The starting design is a helical minibinder of 87 residues, and its target is a phage tail tube assembly chaperone from Limosilactobacillus. The structures and effects described here all come from computation, and none has been checked at the bench.

Target sequence: MAKVVTFKAKEVLGQDFSVMDSNRNIKKLNKCLKDIYNAMTKLDGAKNSTLMDYNEAISEQVIKGTADLLKLGKEDTDKLADMSYSEIFNFYSKTVNEFTGMTVPSVRAMEENTNAAAKDMEEDPKSDSDE

Starting binder: MEEEELEREIRRLRRKFRRILRREVRLSGKSMSARELEQEALNLLPWAVLLFAAKYGKEMREAAEALYREMKRFIEELVEELKEEQQ

Co-folded model of the target and the binder:
């Protein structure tokens, strides 16, 4: 069965998009991950890289890779830069999870899991049922 | 195996984030608060976790969550330490 991930961009791009787990799309996904890795690695070697430099480089690669995956033109690609970091990351992590069978929590899920564990330890030690 | 790879990545990211954060404090001085510094580092962390998970595949969900928790705690403690040393 084909796996499909929906990118909810109606508010920013005027429509939602669906991406199927074709071999072509999996290759595009993997290329984007490699480009992110290479961008971070290049900054690791630089003497004066800042946290902003890392975040900007990653954002550039993710926007580019997402536009490629969704077959966006230049105008829609520019609008993609108006979406939040979390929206793009959540789409990307969900796509990785669905297409490759890897389990990569979203930024929101990772933050929520960490906060819930801390609260359970502090306020109510009885619950670990989510696991 | 999974524990070995997780521990190795924790050490690698701790060294990386320590280097980056020390540089950031040196370069930004007081113009960047502890909260801002922490937030910028925490914006980067999920991508490092994603790359780890992508490298090691579907079996690493619990390891990726553990990596995030360990690194978040490390970053919070390190930022506090660095800002205390600054003043």
């Amino acid at each position: 069965m084909a796996k499909v991930v929906t990118f909810k961009a109606k508010e920013v791009l005027g429509q939602d998009f669906s991406v199927m787990d074709s071999n072509r799309n999996i290759k595009k996904l993997n290329k984007c991950l490699k480009d992110i890795y290479n961008a971070m690695t290049k900054l690791d070697g630089a003497k004066n890289s800042t946290l902003m430099d890392y975040n900007e480089a990653i954002s550039e690669q993710v926007i580019k890779g997402t536009a490629d995956l969704l077959k966006l033109g230049k105008e829609d690609t520019d609008k993609l830069a108006d979406m939040s970091y979390s929206e793009i990351f959540n789409f990307y992590s969900k796509t990785v999870n669905e297409f490759t069978g890897m389990t990569v929590p979203s930024v929101r899920a990772m933050e929520e899991n960490t906060n819930a564990a801390a609260k359970d330890m502090e306020e109510d030690p009885k619950s670990d049922s989510d696991e | 195996m999974e524990e070995e790879e997780l521990e190795r990545e924790i050490r690698r990211l701790r060294r990386k984030f320590r280097r980056i954060l020390r540089r950031e404090v040196r370069l930004s001085g007081k113009s960047m608060s502890a909260r801002e510094l922490e937030q910028e580092a925490l914006n980067l962390l999920p991508w490092a976790v994603l790359l780890f998970a992508a490298k090691y595949g579907k079996e690493m969900r619990e390891a990726a969550e553990a990596l995030y928790r360990e690194m978040k705690r490390f970053i919070e403690e390190l930022v506090e330490e660095l800002k205390e040393e600054q003043q």

The binder's first helix lies against the target's Leu51 and the loop preceding it, while binder Lys16 forms a salt bridge with target Asp44. The second helix sets Trp47, Leu50 and the binder's own Leu51 against a hydrophobic surface that includes target Leu33, Ile36 and Phe89. The third helix runs along the target from Thr103 onward. Each round mutates the parent, meaning the best binder so far.

The first round puts asparagine in place of Leu21, lysine in place of Arg23, aspartate in place of Glu24 and glutamate in place of Ala54. In silico, this should lower affinity sharply. Arg23 and Glu24 hydrogen bond to the target backbone in the parent, and shorter replacements may not reach it, but the variant has no reliable placement to inspect.

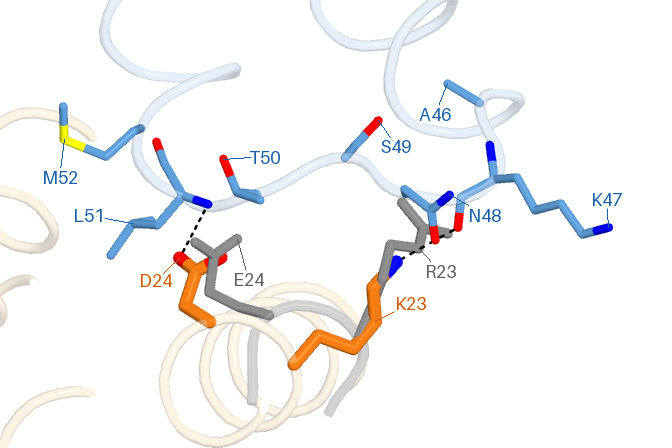
Lysine in place of Arg23 and aspartate in place of Glu24 near target Lys47 to Met52, with old side chains gray, new ones orange and target residues blue. Dashes in these pictures mark polar contacts in a single prediction; the text goes by what most predictions agree on, which may be fewer bonds.

Against the parent, tyrosine in place of Leu21 is predicted to make a far poorer binder. Both side chains merely graze target Leu51, so the contacts do not explain the loss.

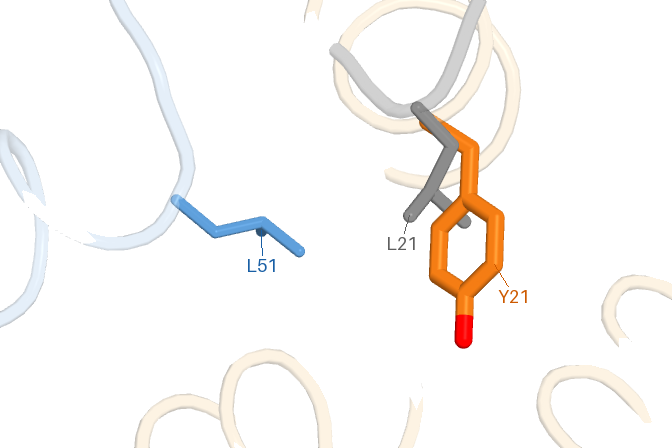
Tyrosine in place of Leu21, beside target Leu51.

With histidine in place of Arg23, leucine in place of Glu24, methionine in place of Val49 and lysine in place of Ala53, the modelled complex is much less stable. Its geometry is uncertain, though leucine's side chain cannot reproduce Glu24's hydrogen bond.

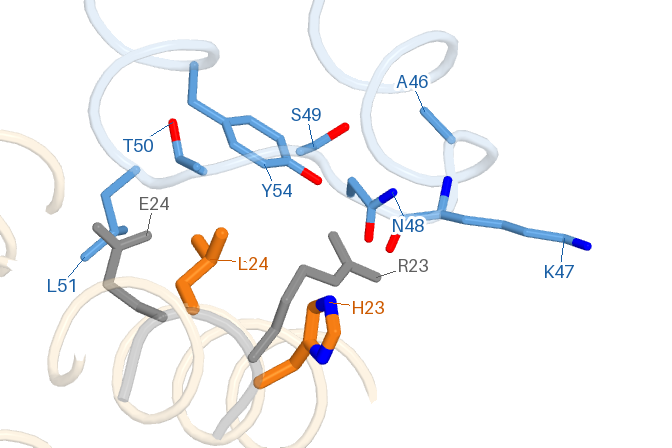
Histidine in place of Arg23 and leucine in place of Glu24, overlaid on the parent's pose near target Lys47 to Leu51.

As I read the prediction, methionine in place of Glu24 is a large loss for binding. This mutation alone leaves the model unsure where the binder sits, suggesting that the hydrogen bond to target Leu51's backbone helps anchor the first helix.

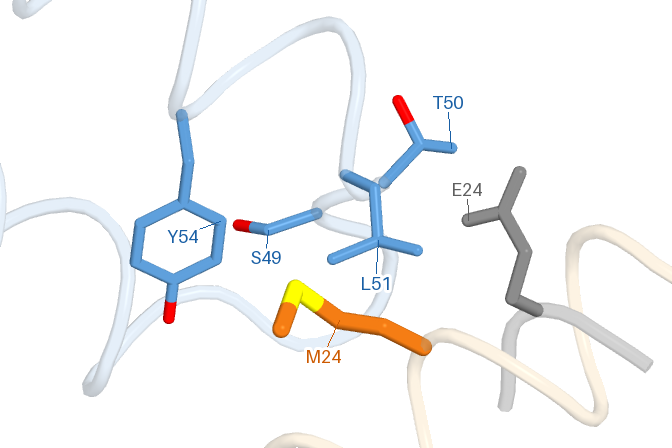
Methionine in place of Glu24, overlaid on the parent's pose near target Thr50 and Leu51.

In silico, threonine in place of Glu24 should raise affinity. Threonine keeps the hydrogen bond to target Leu51 and extends the packing to target Thr50 and Met52. The binder's Leu21, Leu27 and Met32 also gain contacts with this patch. A compact side chain offering both a hydroxyl and a methyl group probably lets the helix nestle closer. This variant becomes the parent.

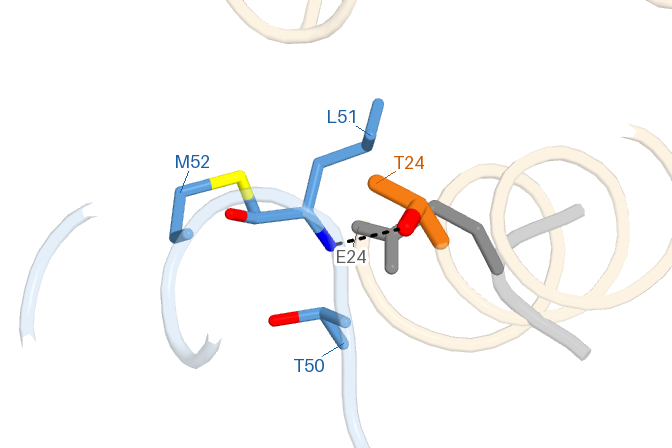
Threonine in place of Glu24, with target Thr50, Leu51 and Met52.

Methionine in place of Leu21, lysine in place of Leu44, phenylalanine in place of Met60 and aspartate in place of Glu77 are predicted to leave the binder far poorer than its parent. Position 44 gives up target Tyr54 for Asn55 and Tyr85, and the shifted binder loses some packing on target Leu51 and Tyr37. Charge at position 44 is a plausible culprit, although it is not tested alone.

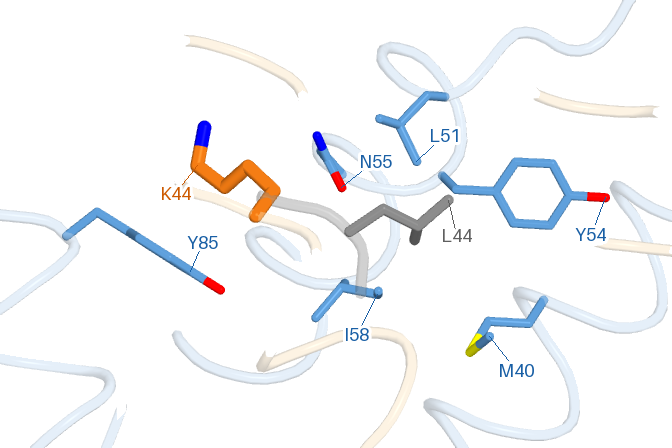
Lysine in place of Leu44, near target Tyr54, Asn55 and Tyr85.

Following tyrosine in place of Arg23, phenylalanine in place of Thr24, valine in place of Lys72 and alanine in place of Glu84, the computed complex is far less stable. No dependable pose emerges. Positions 72 and 84 have no lasting target contact in the parent, so suspicion falls on the two rings replacing hydrogen-bonding side chains.

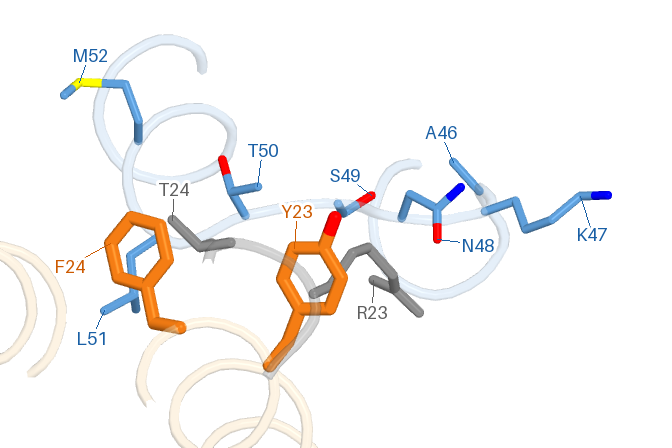
Tyrosine in place of Arg23 and phenylalanine in place of Thr24, near target Lys47 to Met52.

To my eye, leucine in place of Lys58 is a predicted non-event for binding. This loop lysine only brushes target Gly101 and Met102, and leucine makes no persistent contact, so little seems to be at stake. The parent stays.

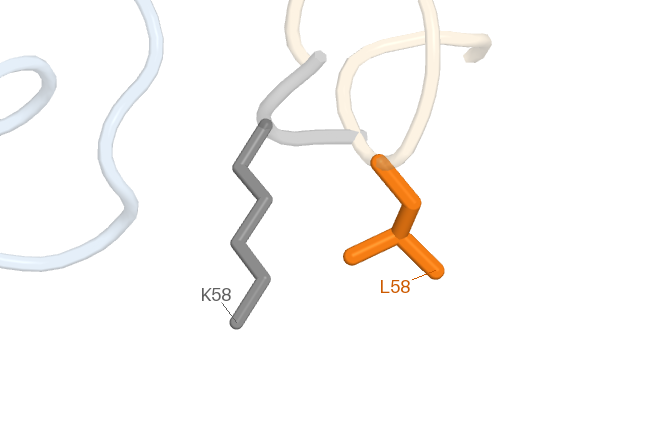
Leucine in place of Lys58, with the parent overlaid on the new pose and no target residue close enough to draw.

In silico, glutamine in place of Arg61 should leave affinity about the same. Glutamine still rests on target Thr103 and adds a hydrogen bond to its backbone as the binder shifts. An extra bond need not pay, perhaps because water serves these groups equally well, and the mutation is not kept.

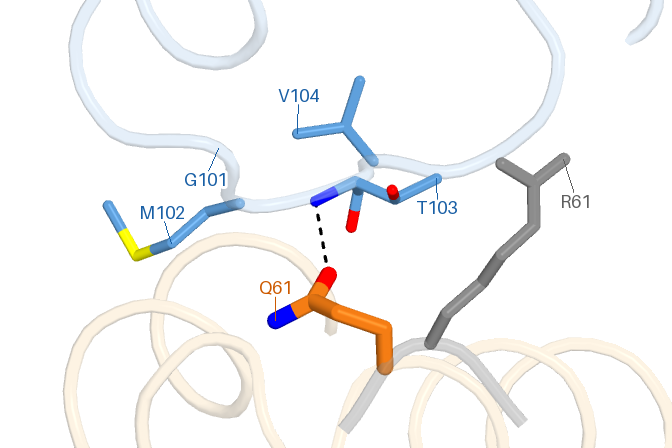
Glutamine in place of Arg61 near target Thr103, with the parent overlaid on the new pose.

Against the parent, alanine in place of Leu27, aspartate in place of Glu40, tyrosine in place of Leu51 and aspartate in place of Glu84 are predicted to give a poorer binder. Ala27 loses target Asn48, Asp40 loses target Met52 and the side-chain hydrogen bond to target Asn55, and Tyr51 loses target Leu33. The interface thins in several places, so the blame cannot be assigned.

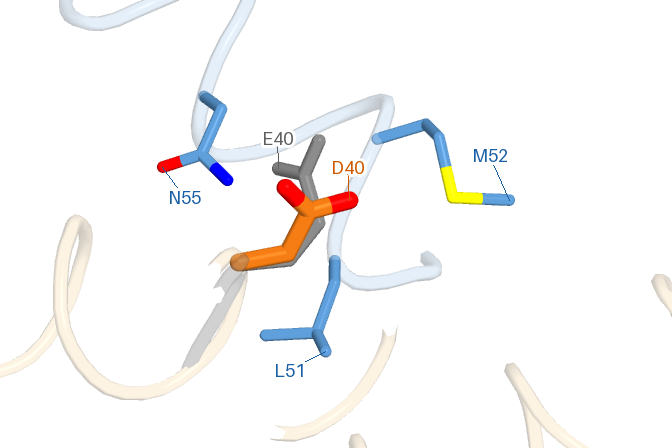
Aspartate in place of Glu40 near target Leu51, Met52 and Asn55, with the parent overlaid on the new pose.

With arginine in place of Leu27, the modelled complex is about equally stable. Arginine keeps the contact with target Thr50 and exchanges packing on target Asn48 for a hydrogen bond to its backbone. The trade appears even, and the parent is unchanged.

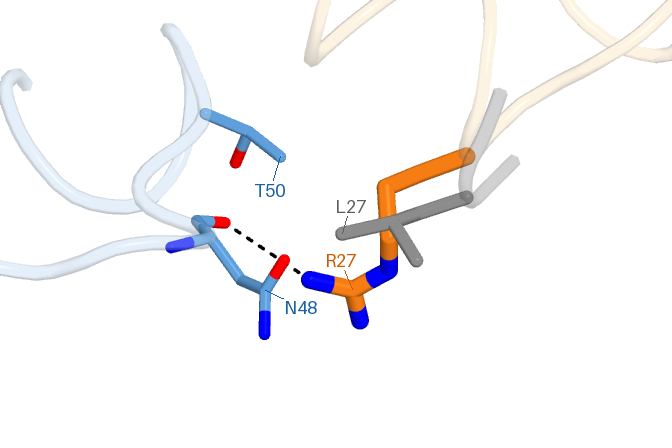
Arginine in place of Leu27, with target Asn48 and Thr50.

The way I read the model, glutamate in place of Leu27, serine in place of Glu40, glutamate in place of Leu44 and threonine in place of Glu84 are a heavy loss for binding. Ser40 still hydrogen bonds to target Asn55 but no longer covers target Leu51 and Met52. Glu44 brings a charge against target Tyr54, where shedding its water could be costly.

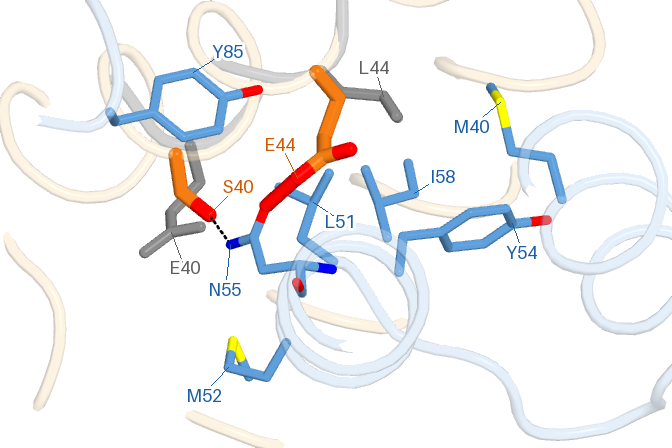
Glutamate in place of Leu44 and serine in place of Glu40, near target Leu51, Met52, Tyr54 and Asn55.

In silico, glutamine in place of Lys16, glycine in place of Ala41, lysine in place of Arg61 and asparagine in place of Glu65 should hardly alter affinity. The salt bridge to target Asp44 becomes a hydrogen bond, positions 41 and 61 loosen their contacts, and Asn65 reaches target Asn113. Gains and losses may cancel, and none of these mutations carries forward.

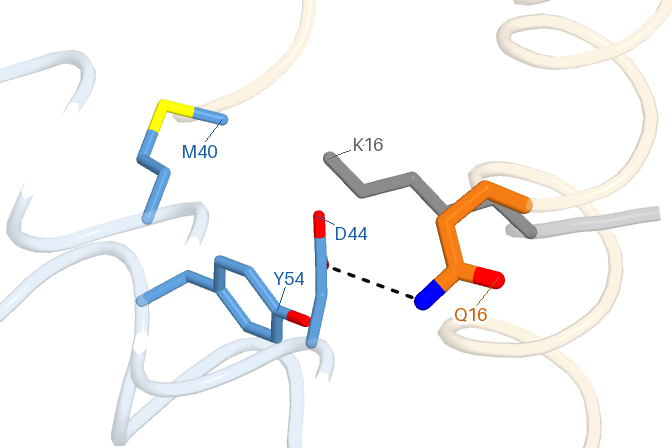
Glutamine in place of Lys16, near target Met40, Asp44 and Tyr54.

Methionine in place of Glu65 is predicted to leave the binder much poorer than the parent. Where glutamate has no stable contact, methionine finds target Pro105, Met110 and Asn113. However, the binder moves, and its Ile20 and Leu21 come off target Leu51. The new foothold seems to come at the expense of a more valuable one.

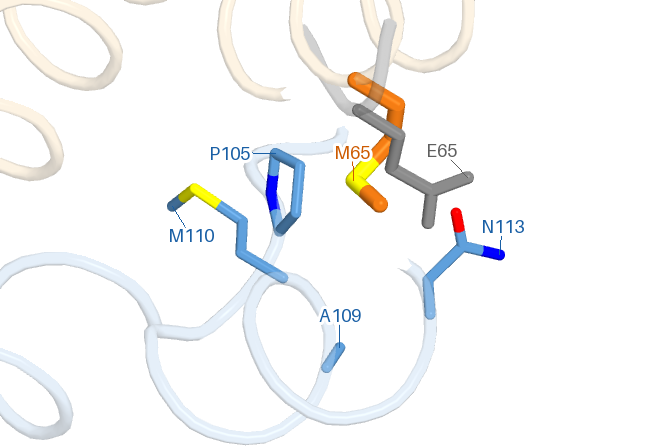
Methionine in place of Glu65, near target Pro105, Met110 and Asn113.

Following alanine in place of Thr24, the predicted complex is far less stable. Alanine still touches target Thr50 and Leu51, but the backbone hydrogen bond is gone. The binder shifts and its Lys16 loses the salt bridge to target Asp44. Small size alone is apparently not enough at position 24.

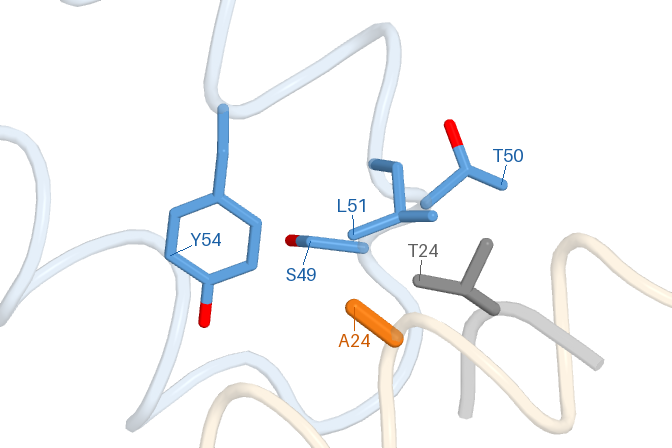
Alanine in place of Thr24 near target Thr50, Leu51 and Tyr54, with the parent overlaid on the new pose.

I read lysine in place of Leu27, alanine in place of Trp47, glutamine in place of Arg61 and glutamate in place of Arg69 as a computed non-event for binding. This is surprising, since tryptophan fills a broad hydrophobic site and alanine retains only target Ile58. In the shifted pose, Lys27 and Gln61 hydrogen bond to target Asn48 and Thr103, but similar bonds brought no gain earlier, so the contacts leave the result unexplained. The parent keeps Trp47.

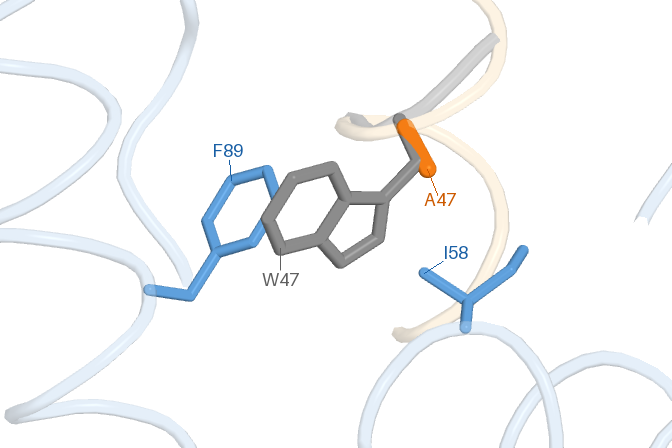
Alanine in place of Trp47 near target Ile58 and Phe89, with the parent overlaid on the new pose.

In silico, phenylalanine in place of Ser28, glutamine in place of Glu40, methionine in place of Leu44 and serine in place of Pro46 should raise affinity. Phe28 brings a previously idle position onto target Thr50 and Met52, and Met44 reaches target Met40 and Leu51 as well as Tyr54. Gln40 and Ser46 preserve their predecessors' contacts. As the pose adjusts, binder Asn43 gains a hydrogen bond to target Asn55, while binder Arg23 lets go of target Lys47. Broader hydrophobic cover may explain the gain, but credit belongs to the whole set, which becomes the parent.

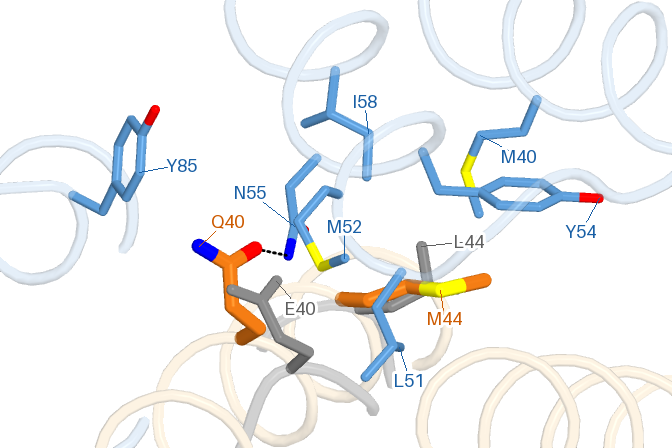
Methionine in place of Leu44 and glutamine in place of Glu40, near target Met40, Leu51, Tyr54 and Asn55.

Against this parent, phenylalanine in place of Gln40, valine in place of Leu50, alanine in place of Glu65 and leucine in place of Arg73 are predicted to make a far poorer binder. Phe40 cannot offer a side-chain hydrogen bond to target Asn55. The shorter Val50 leaves target Phe89, Tyr92, Ser93 and Val96 for Val104 as the binder moves, and position 73 loses target Met121. Any of these could contribute.

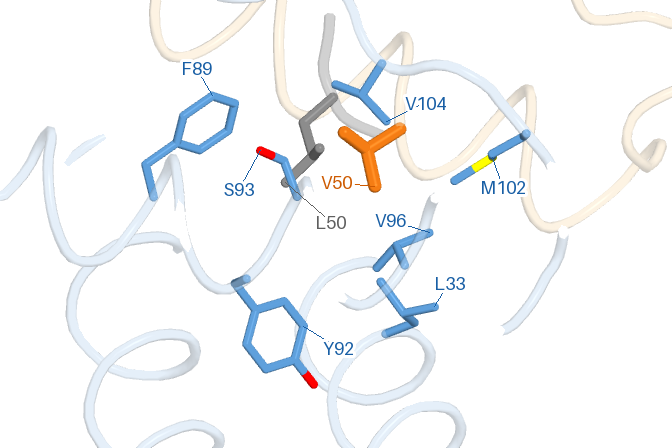
Valine in place of Leu50, near target Phe89, Tyr92, Val96 and Val104.

With isoleucine in place of Lys16, lysine in place of Leu37, aspartate in place of Ser46 and glutamine in place of Leu51, the modelled complex is much less stable. The model cannot place this variant with any certainty. Likely costs include losing the salt bridge and setting polar groups against target Phe89, Ile36 and Tyr37.

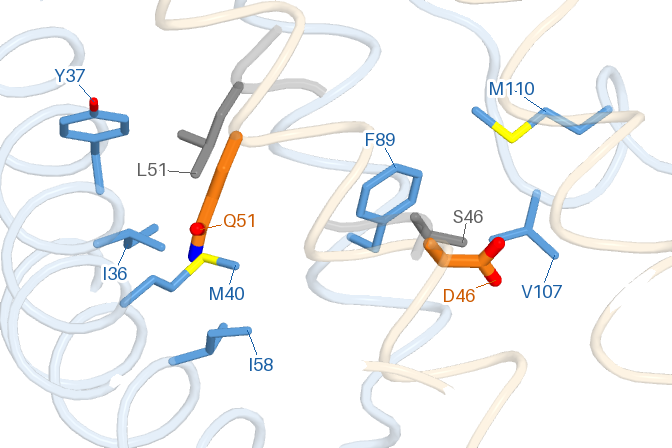
Glutamine in place of Leu51 and aspartate in place of Ser46, overlaid on the parent's pose near target Ile36, Tyr37 and Phe89.

The best design overall carries Thr24, Phe28, Gln40, Met44 and Ser46. It is predicted to bind far better than the starting design, with a confidently modelled interface.

Final binder: MEEEELEREIRRLRRKFRRILRRTVRLFGKSMSARELEQQALNMLSWAVLLFAAKYGKEMREAAEALYREMKRFIEELVEELKEEQQ

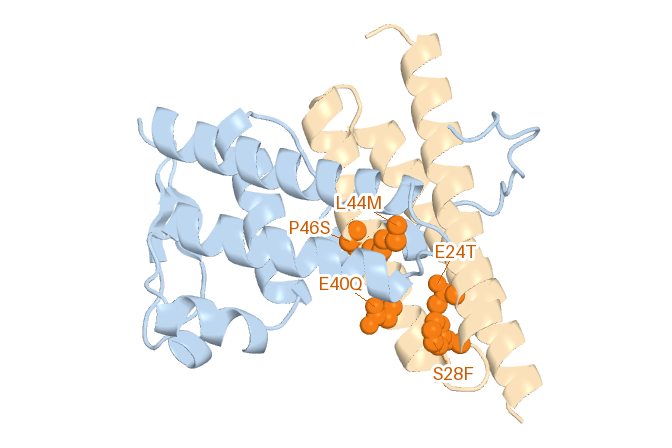
The final complex, with the target pale blue, the binder pale orange and side chains that differ from the start as orange spheres.

The predictions favor a binder that closely covers the target's stretch from Thr50 to Asn55. The clearest preference is at binder position 24, for a compact threonine that both packs and hydrogen bonds to the backbone of target Leu51. Around it, the best design uses aliphatic Ile20 and Leu21, aromatic Phe28, a long polar Gln40 for target Asn55 and a flexible hydrophobic Met44, with the last three supported only as part of a set. Binder Lys16 and Arg23 supply polar contacts with target Asp44 and Ser49. Binder Leu50, Leu51 and Trp47 cover the hydrophobic surface around target Ile36 and Phe89, though the tryptophan may be dispensable, and positions 27, 58 and 61 tolerate some change.

The predictions argue against alanine or methionine at position 24, tyrosine at 21 and methionine at 65. On weaker evidence from combined mutations, they also discourage charge at 44, shorter side chains at 40 and 50, and polar ones at 51.